Fitting a nanobody to an LXG domain protein

A binder at this site faced a mixed chemical problem: oily side chains lay among polar and charged ones, spread over helices and loops. Burying oily surface is generally favorable, whereas a polar group stripped of water needs a new partner. The target was an LXG domain-containing protein from Lysinibacillus, and the binder was a nanobody. All structures and binding effects here were inferred by computation, not observed.

Target sequence: MYSIANFKILVDKQAEIDKIYQQCTHIIESTVTPKLQAEVDRLLKLIEDKLSKQGFTVTKTSTGLIANYQEATINVDKHSKNLEEWFYINLNSYAKDQVGIVLDMSPIMMPRISNQLDGYTDIIEQMTDTLKQAKSLQKACTNPTFIYKTQGNKVFQSAQDVVDYYFQA

Starting nanobody: EVQLVESGGGLVQPGGSLRLSCAASGFTFSKYSMSWVRQAPGKGLEWIGRIYFFGYAEYNPSLQSLVTISRDNSKNTLYLQMNSLRAEDTATYYCARNGKFNGNEMEYWGQGTTVTVSS

Modelled complex:
């Protein structure tokens, strides 16, 4: 049974969610993307400096860097994911890993795949959770900070920690 | 009529990569969030992630480093890039359209495409 009052609540919440995500689009372009690029630049600079001090010849590429020492090659190659910057780190064919720079935010709310909704009230509760997630994203984007994650889910708070982990002499 | 058709599945070796596509029709693709879900043989459904209309994606934390979801609204196409594949990634992969009023519901599903990771 549909309630007109409940239907109006769904429409109003959807409009609020849409507005927040539209605002996030602007914040992402103006604030998050430039700051993420700055983190990328910082990481690559620290890697370059570290490897140069260790005797490698470092060549910048369009997506990262390549460092050579005799037959040894270290390839740091960027690939992007939706507000994340991920790097392959390859030491010849000997070692291969990934490290990502990701927006530091609250854990996501996992959707229910097998859930059967019995009416608008259940939908309203789920839209309320979606609205909460949207507001959390907006807050994280407004004053963005980043963490560094490995493929194995080890977490670092700075680019220097990543350099120390991978390239410690 | 809402239609979602997955493609790009097949056999891949461990450590390999694969990109799945989902062709959407029968609705205004650019106005909906979209999800990827997988089901390994004999197992339950596992949510992979969701991408919003403006391109922000959220991932199952256990898969975040292994997958990338993207969309091309001009082609009405959803993508799933998978890297460093393992035997446990063998599954049928489904795309789904999230609900207009409930972005956490998956209202319409494709038929799925099968990925097999085997040496």
């Amino acid at each position: 049974m549909y309630s007109i009052a409940n239907f109006k609540i769904l429409v109003d919440k959807q409009a609020e969610i849409d507005k927040i995500y539209q605002q996030c689009t602007h914040i992402i372009e103006s604030t998050v993307t430039p700051k993420l690029q700055a983190e990328v630049d910082r990481l690559l600079k620290l890697i370059e400096d570290k490897l140069s001090k260790q005797g490698f010849t470092v060549t910048k590429t369009s997506t990262g860097l390549i460092a050579n020492y005799q037959e040894a090659t270290i390839n740091v190659d960027k690939h992007s994911k939706n507000l994340e910057e991920w790097f392959y780190i390859n030491l010849n064919s000997y070692a291969k890993d990934q490290v990502g720079i990701v927006l530091d935010m609250s854990p996501i709310m996992m959707p229910r795949i097998s859930n059967q909704l019995d009416g608008y009230t259940d939908i309203i509760e789920q839209m309320t959770d979606t609205l909460k997630q949207a507001k959390s994203l907006q807050k994280a984007c407004t004053n963005p900070t980043f963490i560094y994650k490995t493929q194995g889910n080890k977490v670092f708070q700075s680019a220097q920690d990543v350099v120390d982990y991978y390239f410690q002499a | 009529e809402v239609q979602l058709v997955e493609s790009g599945g097949g056999l891949v070796q461990p450590g390999g990569s694969l990109r799945l596509s989902c062709a959407a029709s029968g609705f205004t693709f650019s106005k909906y969030s979209m999800s990827w879900v997988r089901q390994a043989p004999g197992k339950g459904l596992e949510w992979i992630g969701r991408i919003y209309f403006f391109g922000y994606a959220e991932y199952n934390p256990s898969l975040q480093s292994l997958v990338t979801i993207s969309r091309d609204n001009s082609k009405n196409t959803l993508y799933l890039q998978m890297n460093s594949l393992r035997a446990e990634d063998t599954a049928t992969y489904y795309c789904a359209r999230n609900g207009k009023f409930n972005g956490n519901e998956m209202e319409y599903w494709g038929q799925g495409t099968t990925v097999t990771v085997s040496s």

Numbering runs sequentially along each chain, without an antibody scheme, and residues belong to the nanobody unless marked as the target's. Each variant carried one swap in the template, meaning the best design so far.

Y56W, in the CDR2 loop, left the nanobody about as likely to bind, by the model. Tyrosine had rested against target L83, M105 and L137. Tryptophan stayed with the leucines but lost the methionine, so the larger ring brought no evident benefit.

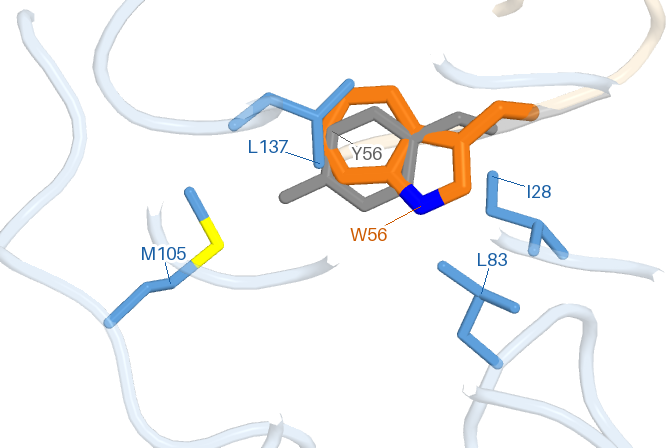
Y56W is shown with target I28, L83, M105 and L137, with the old side chain gray, the new one orange and target residues blue. Dashes in these pictures mark polar contacts in a single prediction; the text follows the consensus of the predictions, so the two can differ.

Next door, A57S made no real difference to the predicted chance of binding. Alanine had leaned on target N82, which serine only grazed. Nearby, E58 traded its contact with target I108 for a hydrogen bond to target Y21, part of a reshuffle with no net gain.

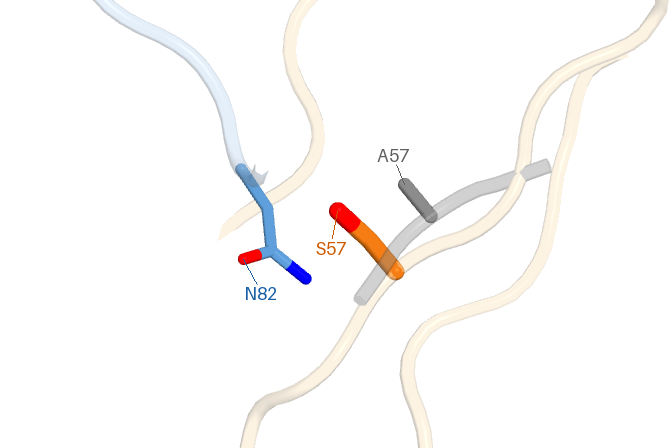
A57S is shown beside target N82.

With E58T, also in CDR2, the model judged binding less likely. Glutamate had lain against target I108, and the shorter, branched threonine may have lacked that reach. The variant could not be placed reliably, so this remained a guess.

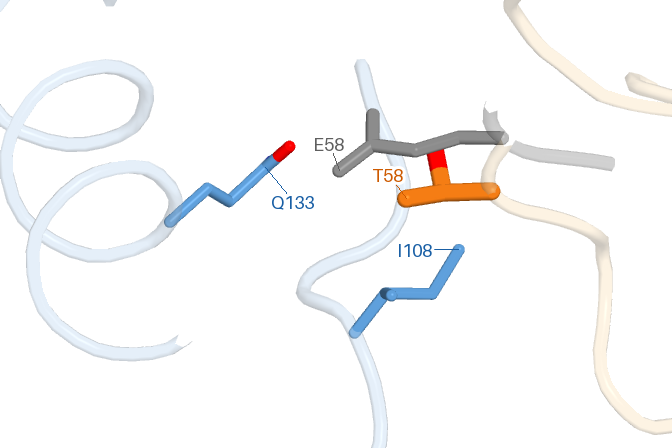
E58T is shown with target I108 and Q133.

The CDR2 swap F54E lowered the modelled likelihood of binding. Phenylalanine had covered a hydrophobic patch formed by target Y21, I28 and L137. No dependable structure emerged for the variant, but a carboxylate would be expected to suit that surface poorly.

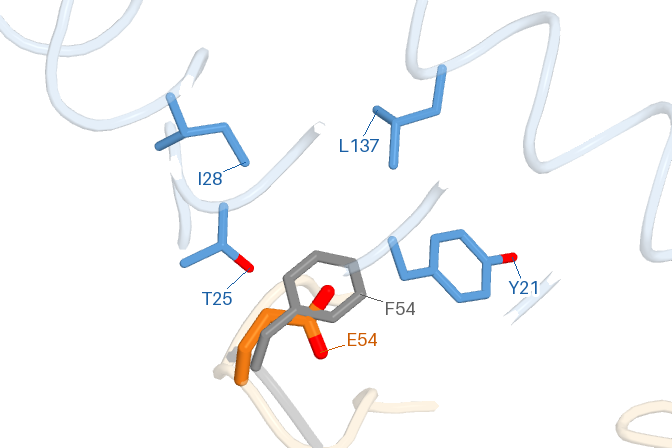
F54E, laid onto the template's pose, is shown with target Y21, T25, I28 and L137.

G55N made the nanobody far more likely to bind, by the model, and this variant became the template. The CDR2 glycine had just brushed target N82, while asparagine lightly touched target I28, N82 and L83. Such faint contacts hardly explained so large a gain. However, F54 now also met target T25, and E58 hydrogen-bonded to target Q133, suggesting that asparagine helped seat the surrounding loop.

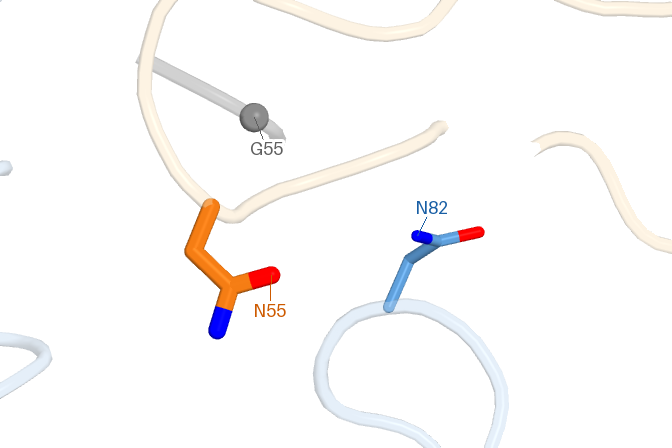
G55N is shown beside target N82.

Y59V, further along CDR2, was predicted to be less likely to bind than this new template. Tyrosine had lain against target K81 and E84 and hydrogen-bonded to target N82. Valine, short and without a polar group, kept none of this and merely skimmed target I108.

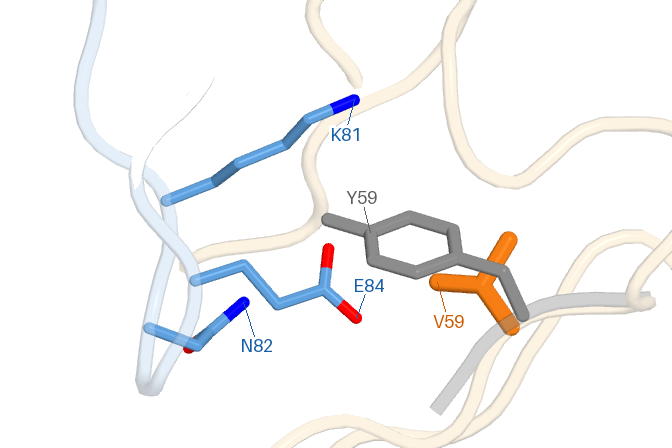
Y59V is shown with target K81, N82 and E84.

In CDR3, M106I left the computed prospects of binding about level. Isoleucine preserved methionine's hydrophobic contact with target I113 and added target P111. Hydrogen bonds disappeared elsewhere, including that from Y59 to target N82, perhaps offsetting the extra packing.

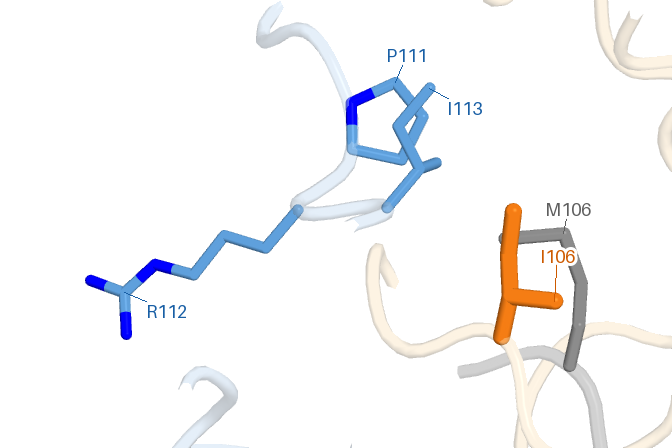
M106I is shown with target P111, R112 and I113.

Y59G made binding far less likely in the model. Like valine, glycine gave up the tyrosine's contacts, but here the damage spread: E58 lost its hydrogen bond to target Q133, Q64 its bond to target K149, and S65 its contact with target W86. Removing the side chain altogether may have loosened CDR2 and the adjoining framework.

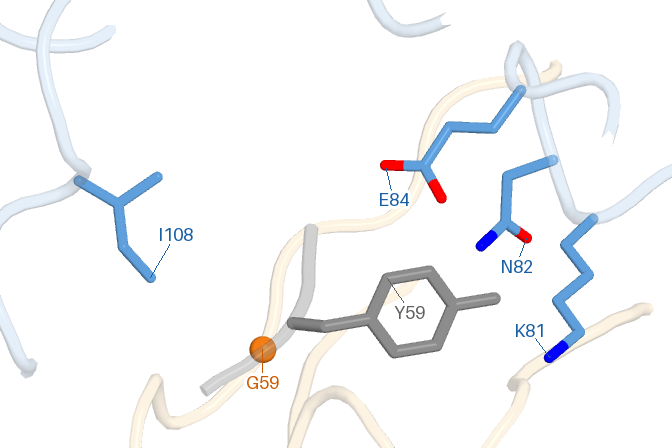
Y59G is shown with target K81, N82, E84 and I108.

The model rated N55F far less likely to bind. It offered no trustworthy placement, so contacts could not supply the reason. Since asparagine had outdone glycine, the space beside target N82 plausibly welcomed a modest polar group but not a bulky ring.

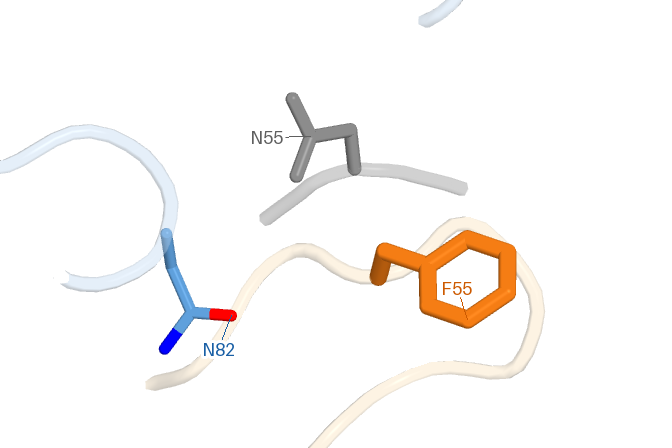
N55F is shown beside target N82.

M106G raised the predicted likelihood of binding and joined G55N in the template. Methionine's contact with target I113 gave way to a hydrogen bond from the glycine backbone to target S114, while framework V37 picked up target I113. Glycine's small size and flexibility may have let the main chain approach this target loop in a way that methionine and isoleucine did not.

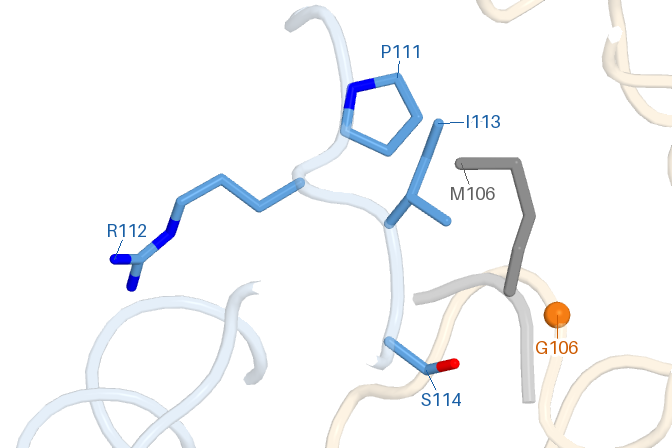
M106G is shown with target P111, R112, I113 and S114.

After F101R in CDR3, binding was computed to be far less likely. Phenylalanine had sat against target V11 and Q14, with its backbone hydrogen-bonded to that glutamine. The variant's position was uncertain, but a flexible, charged arginine was probably a poor substitute for a ring on this helix face.

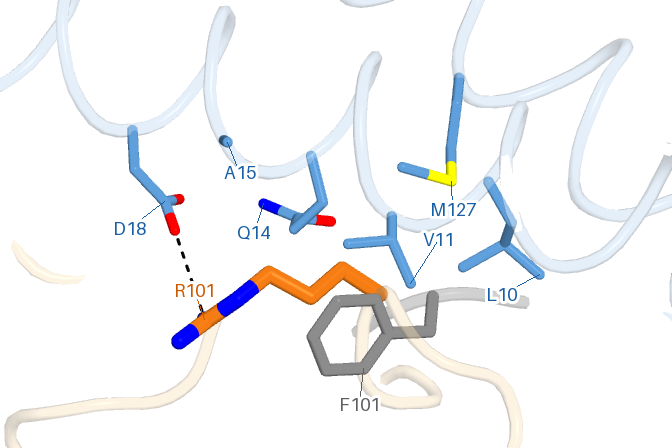
F101R is shown with target L10, V11, Q14, A15, D18 and M127.

E105A scarcely changed how likely the model considered binding. Alanine kept this CDR3 position against target P111, and a hydrogen bond between the backbones switched from target S114 to target R112. The glutamate's charge therefore seemed dispensable, though the template retained it.

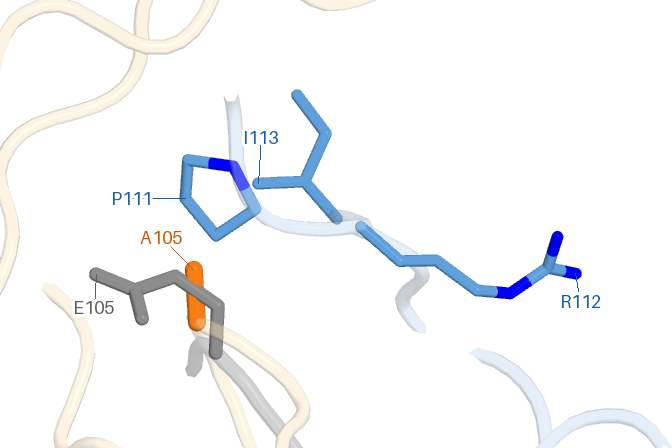
E105A is shown with target P111, R112 and I113.

G103M, in the same loop, gave a variant less likely to bind, by the model. Glycine had been in glancing contact with target L117, I123, Q126 and M127. Methionine reached target Y21 and T130 instead, and although other contacts formed, N102 parted from target I123 and E105 from target P111. Making room for a side chain may have disturbed CDR3.

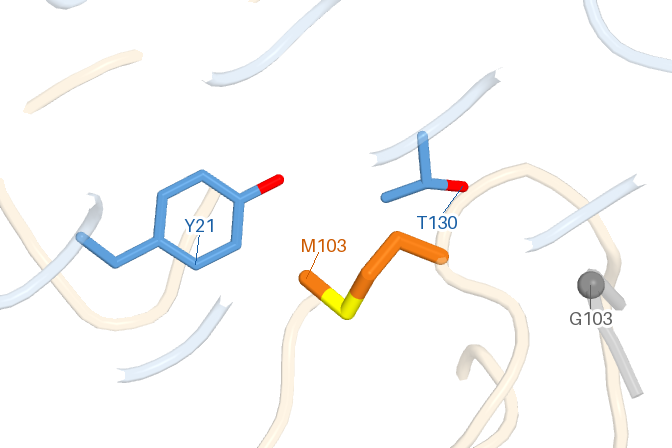
G103M is shown with target Y21 and T130, with the old binder laid onto the new pose.

The F101Y variant was predicted to bind about as readily as the template. Tyrosine stayed against target Q14, although the backbone hydrogen bond and the contact with target V11 were gone. Set beside the arginine result, this suggested that an aromatic ring mattered more than those particular contacts.

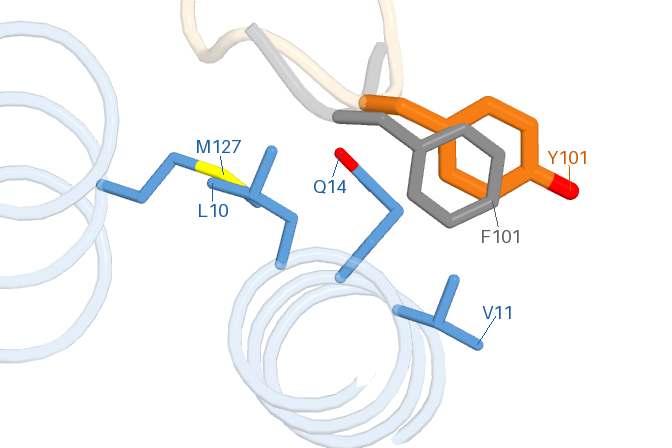
F101Y is shown with target L10, V11, Q14 and M127.

Back in CDR2, F53T left the modelled odds of binding roughly unchanged. Threonine hardly reached target Y21, where the ring had rested, and F54 lost target T25, I28 and L137. New hydrogen bonds, including one from R50 to target Q133, may have compensated.

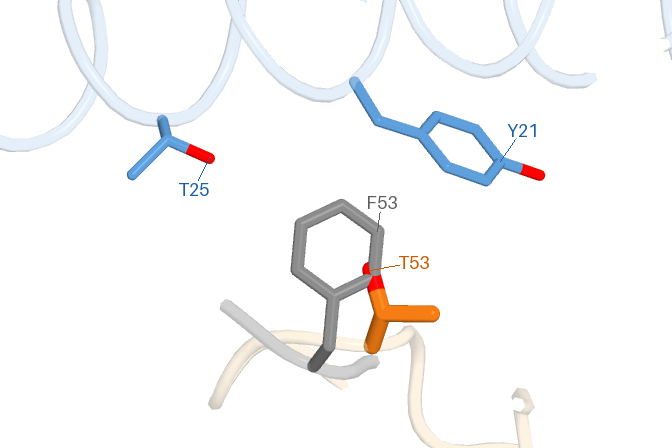
F53T is shown with target Y21 and T25.

F54D came out far less likely to bind, according to the model. In this template, phenylalanine had spanned target Y21, T25, I28 and L137. Aspartate, like glutamate earlier, yielded no reliable pose, and both results were consistent with a patch that favored hydrophobic cover over negative charge.

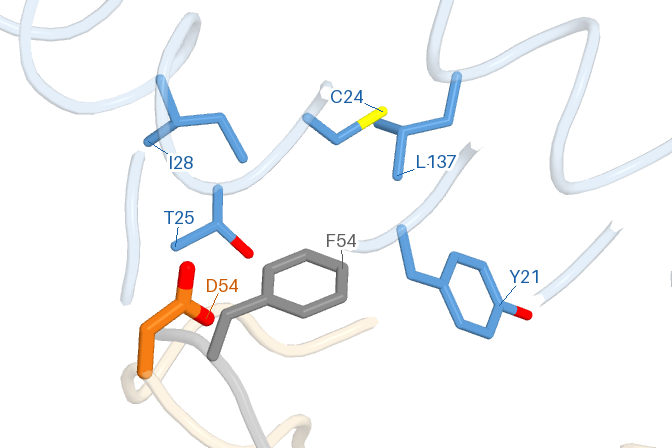
F54D, laid onto the template's pose, is shown with target Y21, C24, T25, I28 and L137.

G103L reduced the predicted chance of binding. Leucine met target T130, but F101 lost its backbone hydrogen bond to target Q14, and N102 again left target I123. As with methionine, added bulk seemed to cost the neighboring CDR3 residues more than it returned.

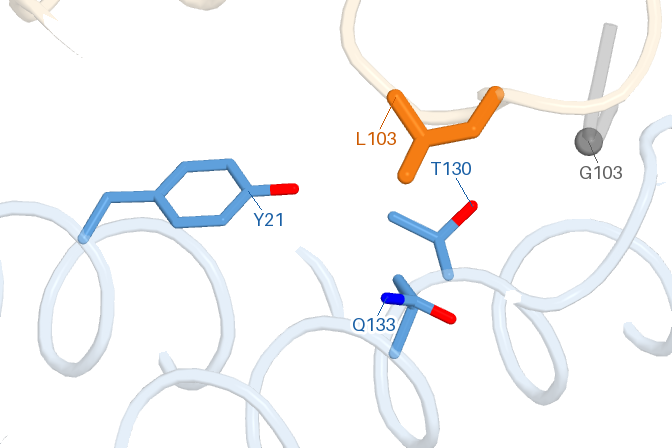
G103L is shown with target Y21, T130 and Q133, with the old binder laid onto the new pose.

With Y56I the nanobody was more likely to bind, by the model, and the swap was kept. Tyrosine had contacted target L83 and L137, whereas isoleucine nestled among target I28, M105 and L137. The pose shifted, bringing Y52 against target L137 and N55 closer to target N82 and L83, while some contacts lapsed, such as Y59 with target K81. A compact aliphatic group apparently fitted this patch better than either tyrosine or tryptophan.

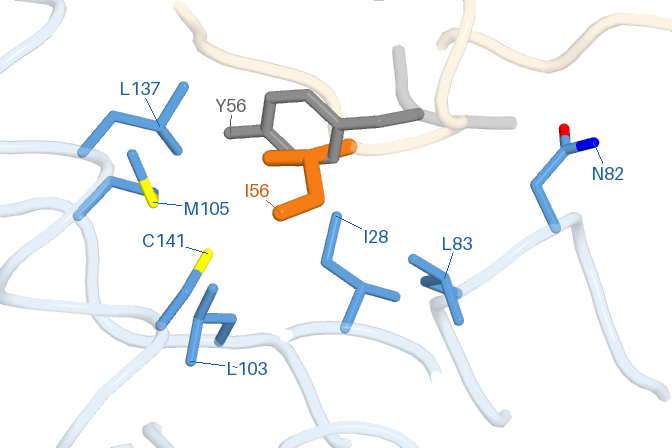
Y56I is shown with target I28, N82, L83, L103, M105, L137 and C141.

The best design overall was G55N+Y56I+M106G. The model rated it far more likely to bind than the start and predicted its interface with confidence.

Final sequence: EVQLVESGGGLVQPGGSLRLSCAASGFTFSKYSMSWVRQAPGKGLEWIGRIYFFNIAEYNPSLQSLVTISRDNSKNTLYLQMNSLRAEDTATYYCARNGKFNGNEGEYWGQGTTVTVSS

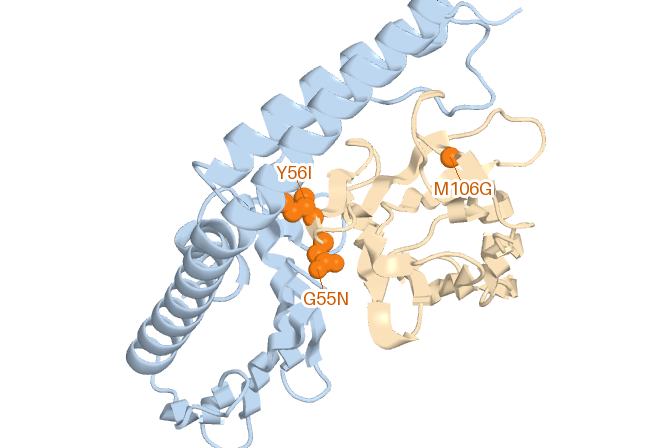
The whole final complex is shown with the target pale blue, the nanobody pale orange and the side chains that differ from the start as orange spheres.

Taken together, the predictions favored a binder whose CDR2 covered the hydrophobic patch around target Y21, I28, M105 and L137, using an aromatic ring at position 54 and a compact aliphatic side chain at 56. At the polar edge they favored asparagine at 55, glutamate at 58 and tyrosine at 59, which in the final model hydrogen-bonded to target N82, Q133 and E84, respectively. In CDR3 they favored an aromatic residue at 101 against the helix bearing target Q14, with glycine at 103 and 106. Framework V37, L45, W47 and W109 covered the loop from target I108 to I113, but were never varied.

Positions 53, 57 and 105 tolerated the swaps tried. The changes to avoid, by these predictions, were acidic residues at 54, arginine at 101, bulky side chains at 55 or 103, and shortened ones at 58 or 59.